The target was a bacterial transcriptional repressor.

Target sequence: MRYSQQREVILNLIQNTKIHPTADWIYSKAKTHIPKISLGTVYRNLKKLEQDKLIATIYDGNVARYDSNMEKHDHLKCNICGDLIDINKNNIDISKTILRNFNFKVSDIEMTISGTCKKHT

Starting minibinder: NKLFNGKEPVEITADEFDYQLMYAESQGLISDDDIDYIEDEVAASPDDVVVLEVNGLKIRPVFIPDQ

Predicted structure:
Amino acid sequence: MRYSQQREVILNLIQNTKIHPTADWIYSKAKTHIPKISLGTVYRNLKKLEQDKLIATIYDGNVARYDSNMEKHDHLKCNICGDLIDINKNNIDISKTILRNFNFKVSDIEMTISGTCKKHT
Amino acid sequence: NKLFNGKEPVEITADEFDYQLMYAESQGLISDDDIDYIEDEVAASPDDVVVLEVNGLKIRPVFIPDQ
Repeated sequence: MRYSQQREVILNLIQNTKIHPTADWIYSKAKTHIPKISLGTVYRNLKKLEQDKLIATIYDGNVARYDSNMEKHDHLKCNICGDLIDINKNNIDISKTILRNFNFKVSDIEMTISGTCKKHT
Repeated sequence: NKLFNGKEPVEITADEFDYQLMYAESQGLISDDDIDYIEDEVAASPDDVVVLEVNGLKIRPVFIPDQ
């Protein structure tokens, strides 16, 4: 992938946060560094970063969020604030139960668990 | 394409400029790498009037504010 200054700014914004930002959040922050940036430019660069496997896109209902953590993991989602929190896949092993109860061979699990974070309890 | 073959500078918003670049790429006039070059040069310019040449094509955007 060719070096691009605007794409580097976008990647750094994603890498320097744990909130799993939306494109609108990224655009808002990028505009402070690059006043002429358009939202279309942000989407174009997010697509290129995803294609080159530098970020992952997390689809949580109607909203795409972006994640620089390329290690496999699952997420908790707060129903009140929408924060996504990484959790280790080693904490949950449902593949054996699914095979036993449904005779279904699991190839992949992508899990988002909805609830209320401690900030809103 | 008015932006790529126009005889005069083109007044354009940042959003419409991006749309025109992607459209030109879809028509084979410029590559995806050319878009990276153009967007980086525009971002680096302190002026609203930018003159660039890409693949022998001159572009002359005059950036106006979004509504």

Every structure and binding outcome here came from prediction, and none from measurement.

The first mutant, Asp36His, was predicted to bind worse than the starting design, which served as the reference. Asp36, in the binder's second helix, had formed salt bridges with target Arg7, Arg44 and Lys48. Histidine gave no reliable pose, probably because a largely neutral ring could not replace a carboxylate among these positive charges.

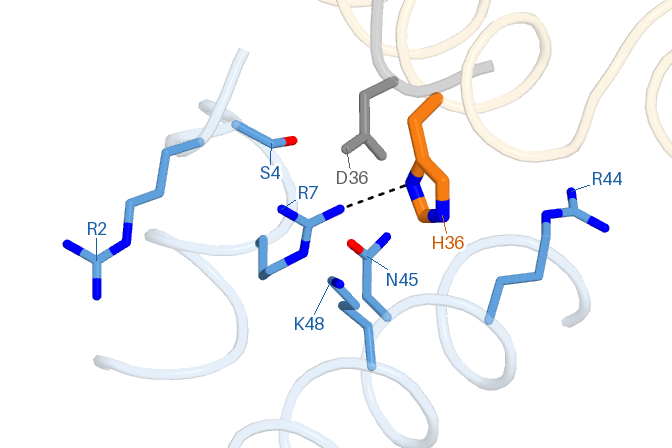
Asp36His near target Arg7, Arg44 and Lys48, with the old side chain gray, the new one orange and target residues blue. Only one of the repeated predictions is pictured each time, with dashes for its possible hydrogen bonds; the discussion ignores those that don't recur across predictions.

Ala44Ser was predicted to be neutral and was not kept. Neither side chain at this second-helix position made lasting contact with the target, although binder Asp40 lost its hydrogen bond to the backbone of target Gln6.

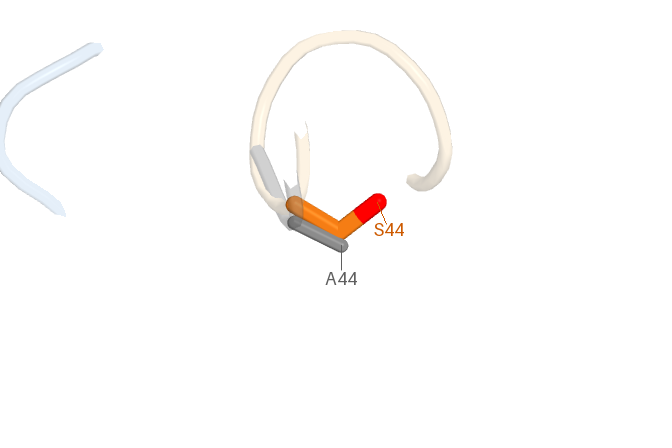
Ala44Ser, with no target residue near enough to draw.

Glu39Arg was strongly disfavored by the calculation. From the second helix, Glu39 had paired with target Arg44, packed against and hydrogen-bonded to Thr41, and made a backbone hydrogen bond with Gln6. The mutant could not be placed with confidence, plausibly because the swap turned attraction to Arg44 into repulsion.

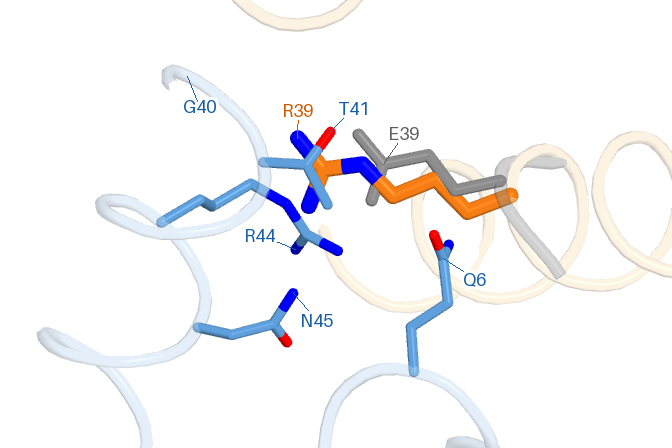
Glu39Arg laid onto the reference pose, near target Gln6, Thr41 and Arg44.

Ile35Asp was expected to reduce affinity sharply. Ile35, also in the second helix, had rested against target Arg44, and the mutant had no dependable pose. An acid might have seemed a natural partner for arginine, but this position apparently needed nonpolar bulk of a particular shape.

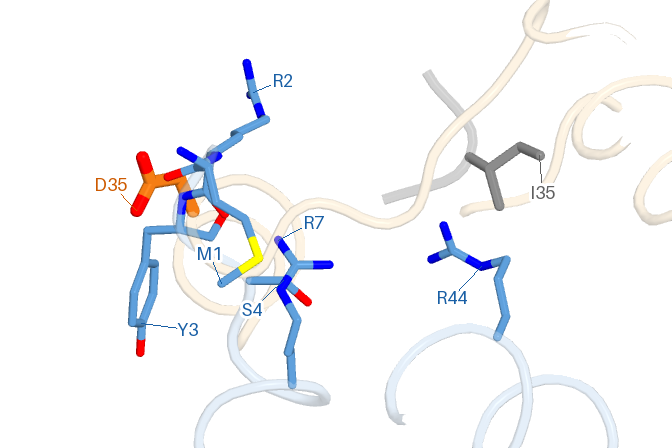
Ile35Asp laid onto the reference pose, near target Arg7 and Arg44.

Asp36Lys+Asp40Glu was predicted to bind worse, and its placement was uncertain. Lysine put a positive charge where Asp36 had met the target's basic cluster. Glutamate lengthened the second-helix side chain that had hydrogen-bonded to target Ser4 and the backbone of Gln5 and Gln6. Either swap could have been responsible.

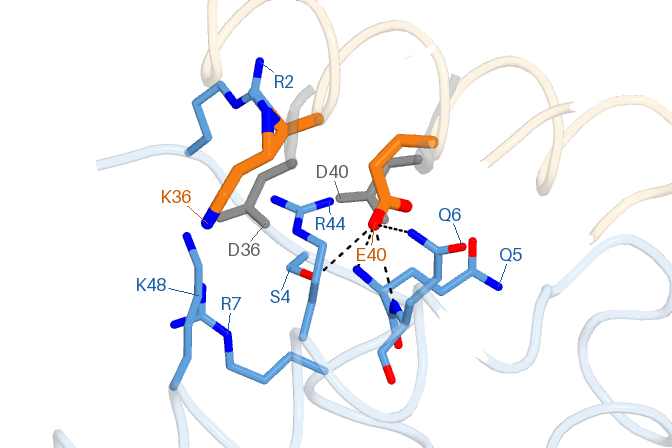
Asp36Lys+Asp40Glu near target Ser4, Gln5, Gln6, Arg7, Arg44 and Lys48.

Ala14Pro+Gln20Glu was predicted to bind better and became the reference. In the first helix, Ala14 had only grazed target Lys36 and Ser38, whereas proline packed against Lys36. Its ring may have offered a firmer nonpolar surface. Position 20, in the same helix, stayed clear of the target, but the added acid might have suited so basic a site, and the swaps were not tested apart.

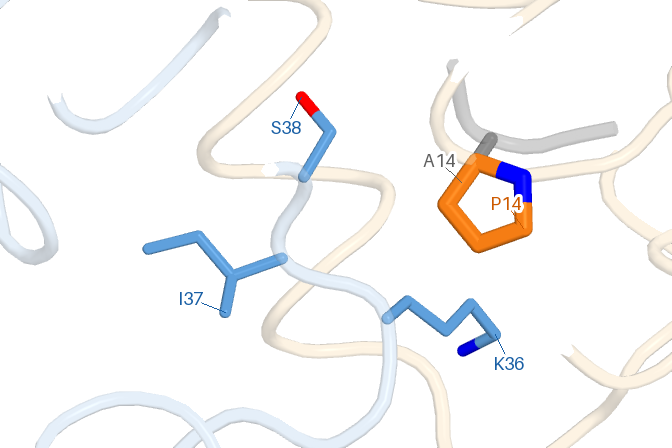
Ala14Pro near target Lys36, Ile37 and Ser38.

For Glu39Asp+Asp40His, the prediction was strongly deleterious, and no trustworthy pose emerged. Aspartate kept the charge at binder position 39 but may have been too short to reach target Thr41 and Arg44. Histidine removed the small carboxylate that had accepted hydrogen bonds from target residues Ser4 to Gln6.

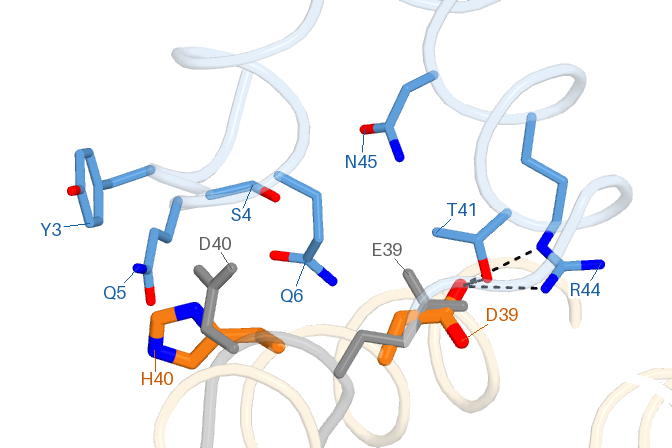
Glu39Asp+Asp40His near target Ser4, Gln5, Gln6, Thr41 and Arg44.

Pro61Ala+Asp66Asn was favored by the calculation and was carried forward as the new reference. Position 61, in the binder's third strand, had no persistent target contact before or after. In the terminal loop, Asp66 had formed a salt bridge with target Lys31, while asparagine merely brushed Tyr27. These contacts did not explain the gain.

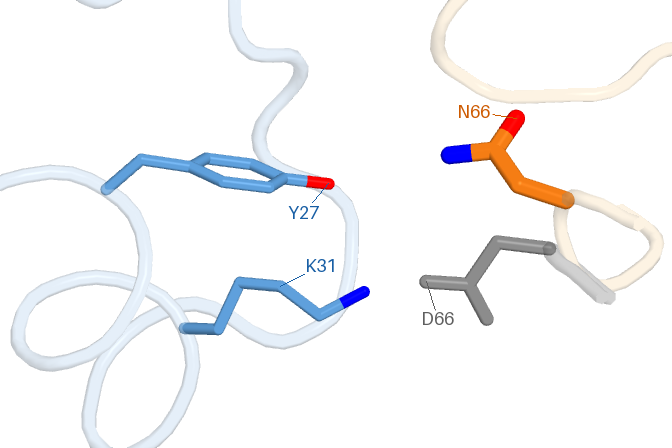
Asp66Asn near target Tyr27 and Lys31.

Asp15Tyr was predicted to bind much worse. Asp15, in the first helix, had lightly touched target Ser38 and Leu39, and tyrosine found no stable contact. Binder Asp18 and Asp40 gained hydrogen bonds to target Ser38 and Gln6, respectively, but Pro14 came away from target Lys36 and Ser38, and Asp40 stopped packing on Ser4. The bulky ring may have disturbed how the binder sat.

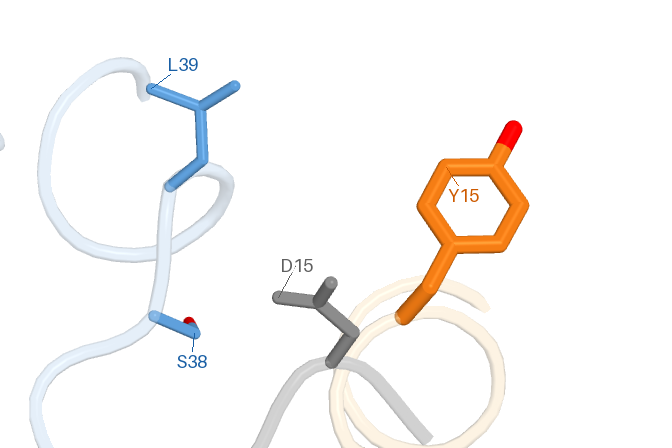
Asp15Tyr near target Ser38 and Leu39.

Asp36Gln was expected to reduce affinity. Glutamine packed against target Arg2 and Ser4 and hydrogen-bonded to Arg7, but the aspartate's salt bridges were gone, as were binder Asp40's bonds to the target backbone. New links from binder Asp18 to target Arg44 and from binder Asn66 to target Tyr27 did not compensate. Together with the histidine and lysine results, this suggested that position 36 needed its negative charge.

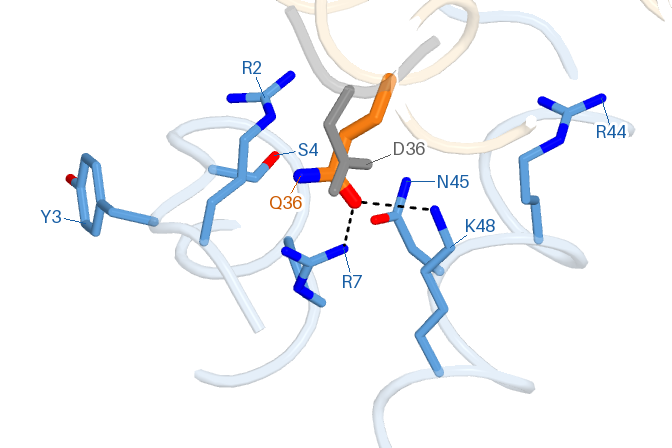
Asp36Gln near target Arg2, Ser4, Arg7, Arg44 and Lys48.

The calculation strongly disfavored Asp18Glu+Val42Gly. In the first helix, glutamate kept Asp18's packing on target Gly40 and added a hydrogen bond to Thr41. In the second, glycine gave up Val42's packing and backbone hydrogen bond with target Lys36, which also lost binder Pro14, Asp47 and Phe63. Losing this cluster seemed the likelier cause, although neither swap was isolated.

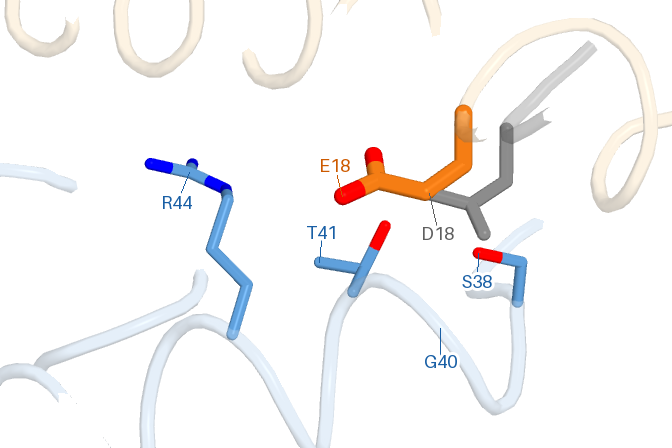
Asp18Glu near target Ser38, Gly40, Thr41 and Arg44.

Asp32Glu+Ile35Met was predicted to be highly deleterious. Asp32, in the second helix, had bridged target Arg44 and Lys48, but glutamate held only Lys48. Methionine still lay against Arg44, though perhaps less snugly than the branched isoleucine. Preserving charge and nonpolar character was apparently not enough for this pair.

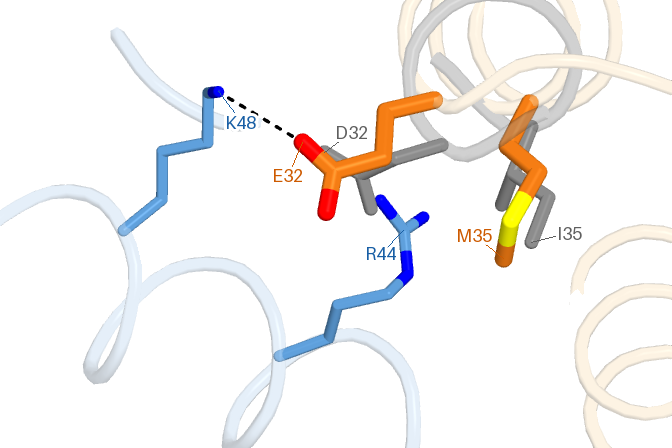
Asp32Glu+Ile35Met near target Arg44 and Lys48.

Pro14His was expected to reduce affinity substantially. Proline had packed against target Lys36 and Ser38, which histidine only skimmed. Binder Val42 and Phe63 also stopped packing on Lys36, and binder Asp18 exchanged its packing on target Gly40 for a hydrogen bond to Ser38. The larger, polar ring seemed a poor fit for this patch.

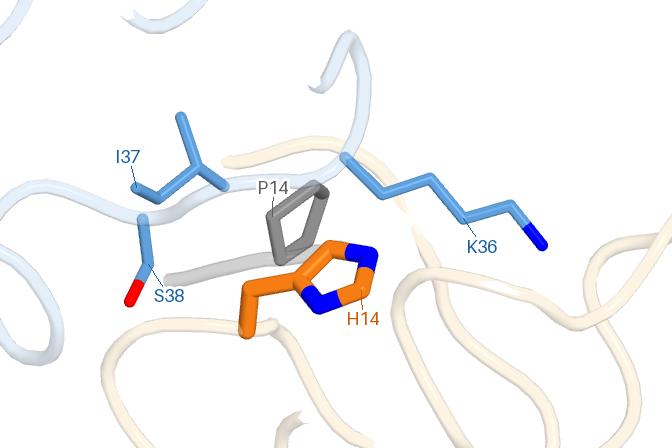
Pro14His near target Lys36, Ile37 and Ser38.

Glu39Gln+Phe63Ala was disfavored by the calculation. Glutamine preserved the contacts with target Gln6 and Thr41, but its link to Arg44 was a hydrogen bond instead of a salt bridge. In the third strand, alanine lost Phe63's packing on target Lys36, and binder Pro14 disengaged too. New hydrogen bonds from binder Asp18, Asp32 and Asp40 did not offset what was probably a loss of charge, packing or both.

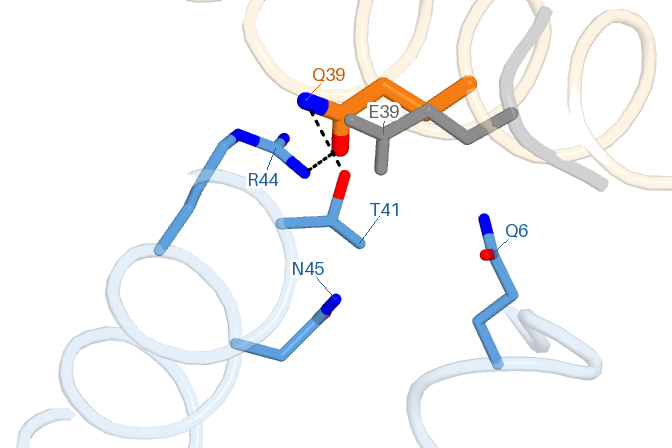
Glu39Gln near target Gln6, Thr41 and Arg44.

Glu39Asn+Asp40Gln was predicted to bind far worse. Asparagine only packed against target Gln6, losing Thr41 and Arg44, while glutamine made glancing contact with target Tyr3, Ser4 and Gln5 in place of Asp40's hydrogen bonds. Both swaps altered length as well as charge, and either change could have broken the polar network.

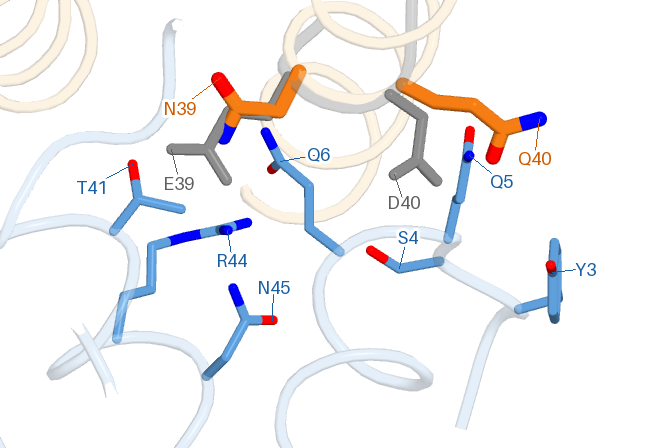
Glu39Asn+Asp40Gln near target Tyr3, Ser4, Gln5, Gln6, Thr41 and Arg44.

Asp15Phe was strongly disfavored by the calculation. Like tyrosine, phenylalanine failed to keep even the aspartate's light contact with target Ser38 and Leu39. Binder Asp18 again bonded to target Ser38, while Pro14 lost its packing and Val42 no longer packed on target Lys36. The shared result pointed to aromatic bulk or the missing acid, rather than tyrosine's hydroxyl.

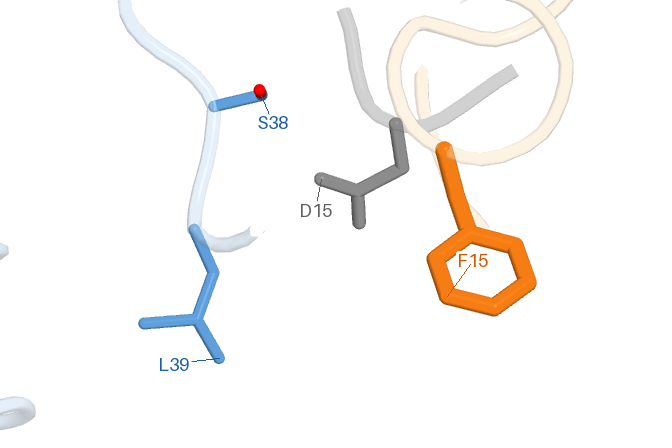
Asp15Phe near target Ser38 and Leu39.

Asp18His was expected to enhance affinity and became the reference. Aspartate had simply packed on target Gly40. Histidine kept that contact, hydrogen-bonded to the Gly40 backbone and to Thr41, and packed against Arg44, probably because its ring offered both polar nitrogens and a flat face. Binder Asp33 gained a salt bridge to target Arg2 and binder Asp32 a backbone hydrogen bond with Arg44, although binder Asp36 let go of target Lys48.

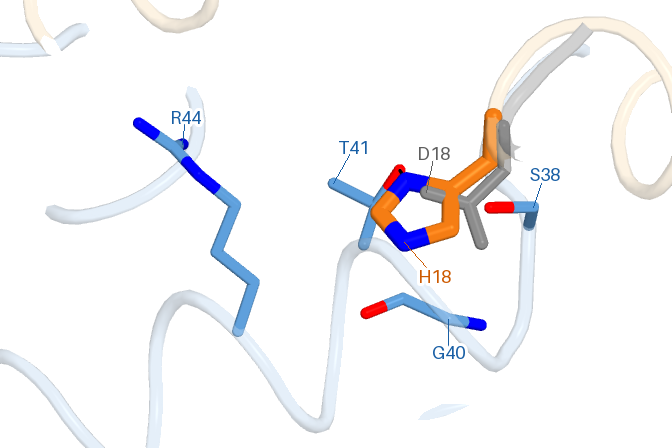
Asp18His near target Ser38, Gly40, Thr41 and Arg44.

The best design thus carried Ala14Pro+Asp18His+Gln20Glu+Pro61Ala+Asp66Asn. It was predicted to bind far better than the start, with a confidently modelled interface.

Final sequence: NKLFNGKEPVEITPDEFHYELMYAESQGLISDDDIDYIEDEVAASPDDVVVLEVNGLKIRAVFIPNQ

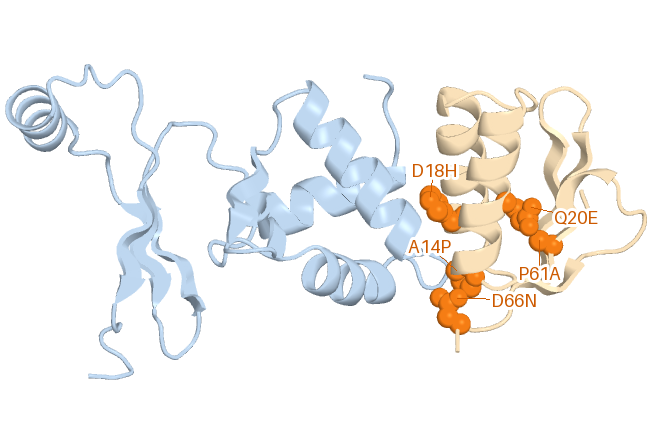
The whole final complex, with the target pale blue, the binder pale orange and side chains that differ from the start as orange spheres.

The predictions favored an acidic second helix with side chains of the original lengths. Binder Asp32, Asp33, Asp36 and Glu39 faced target Arg2, Arg7, Arg44 and Lys48, while binder Asp40 accepted hydrogen bonds from target Ser4 and the Gln5 and Gln6 backbone. Around target Arg44, they also favored packing, supplied by binder Ile35, Met22 and His18, with the histidine's polar ring reaching target Gly40 and Thr41. At target Lys36, they favored nonpolar contact from binder Pro14, Val42 and Phe63, supported by backbone hydrogen bonds involving binder Val42, Ser45 and Asp47.

The calculations argued against removing the charge at binder position 36, reversing it at 39, or placing an acid at 35, histidine at 14 or an aromatic ring at 15. They also disfavored resizing the acids at 32, 39 and 40 and trimming the side chains at 42 and 63, although those swaps were seen only in pairs.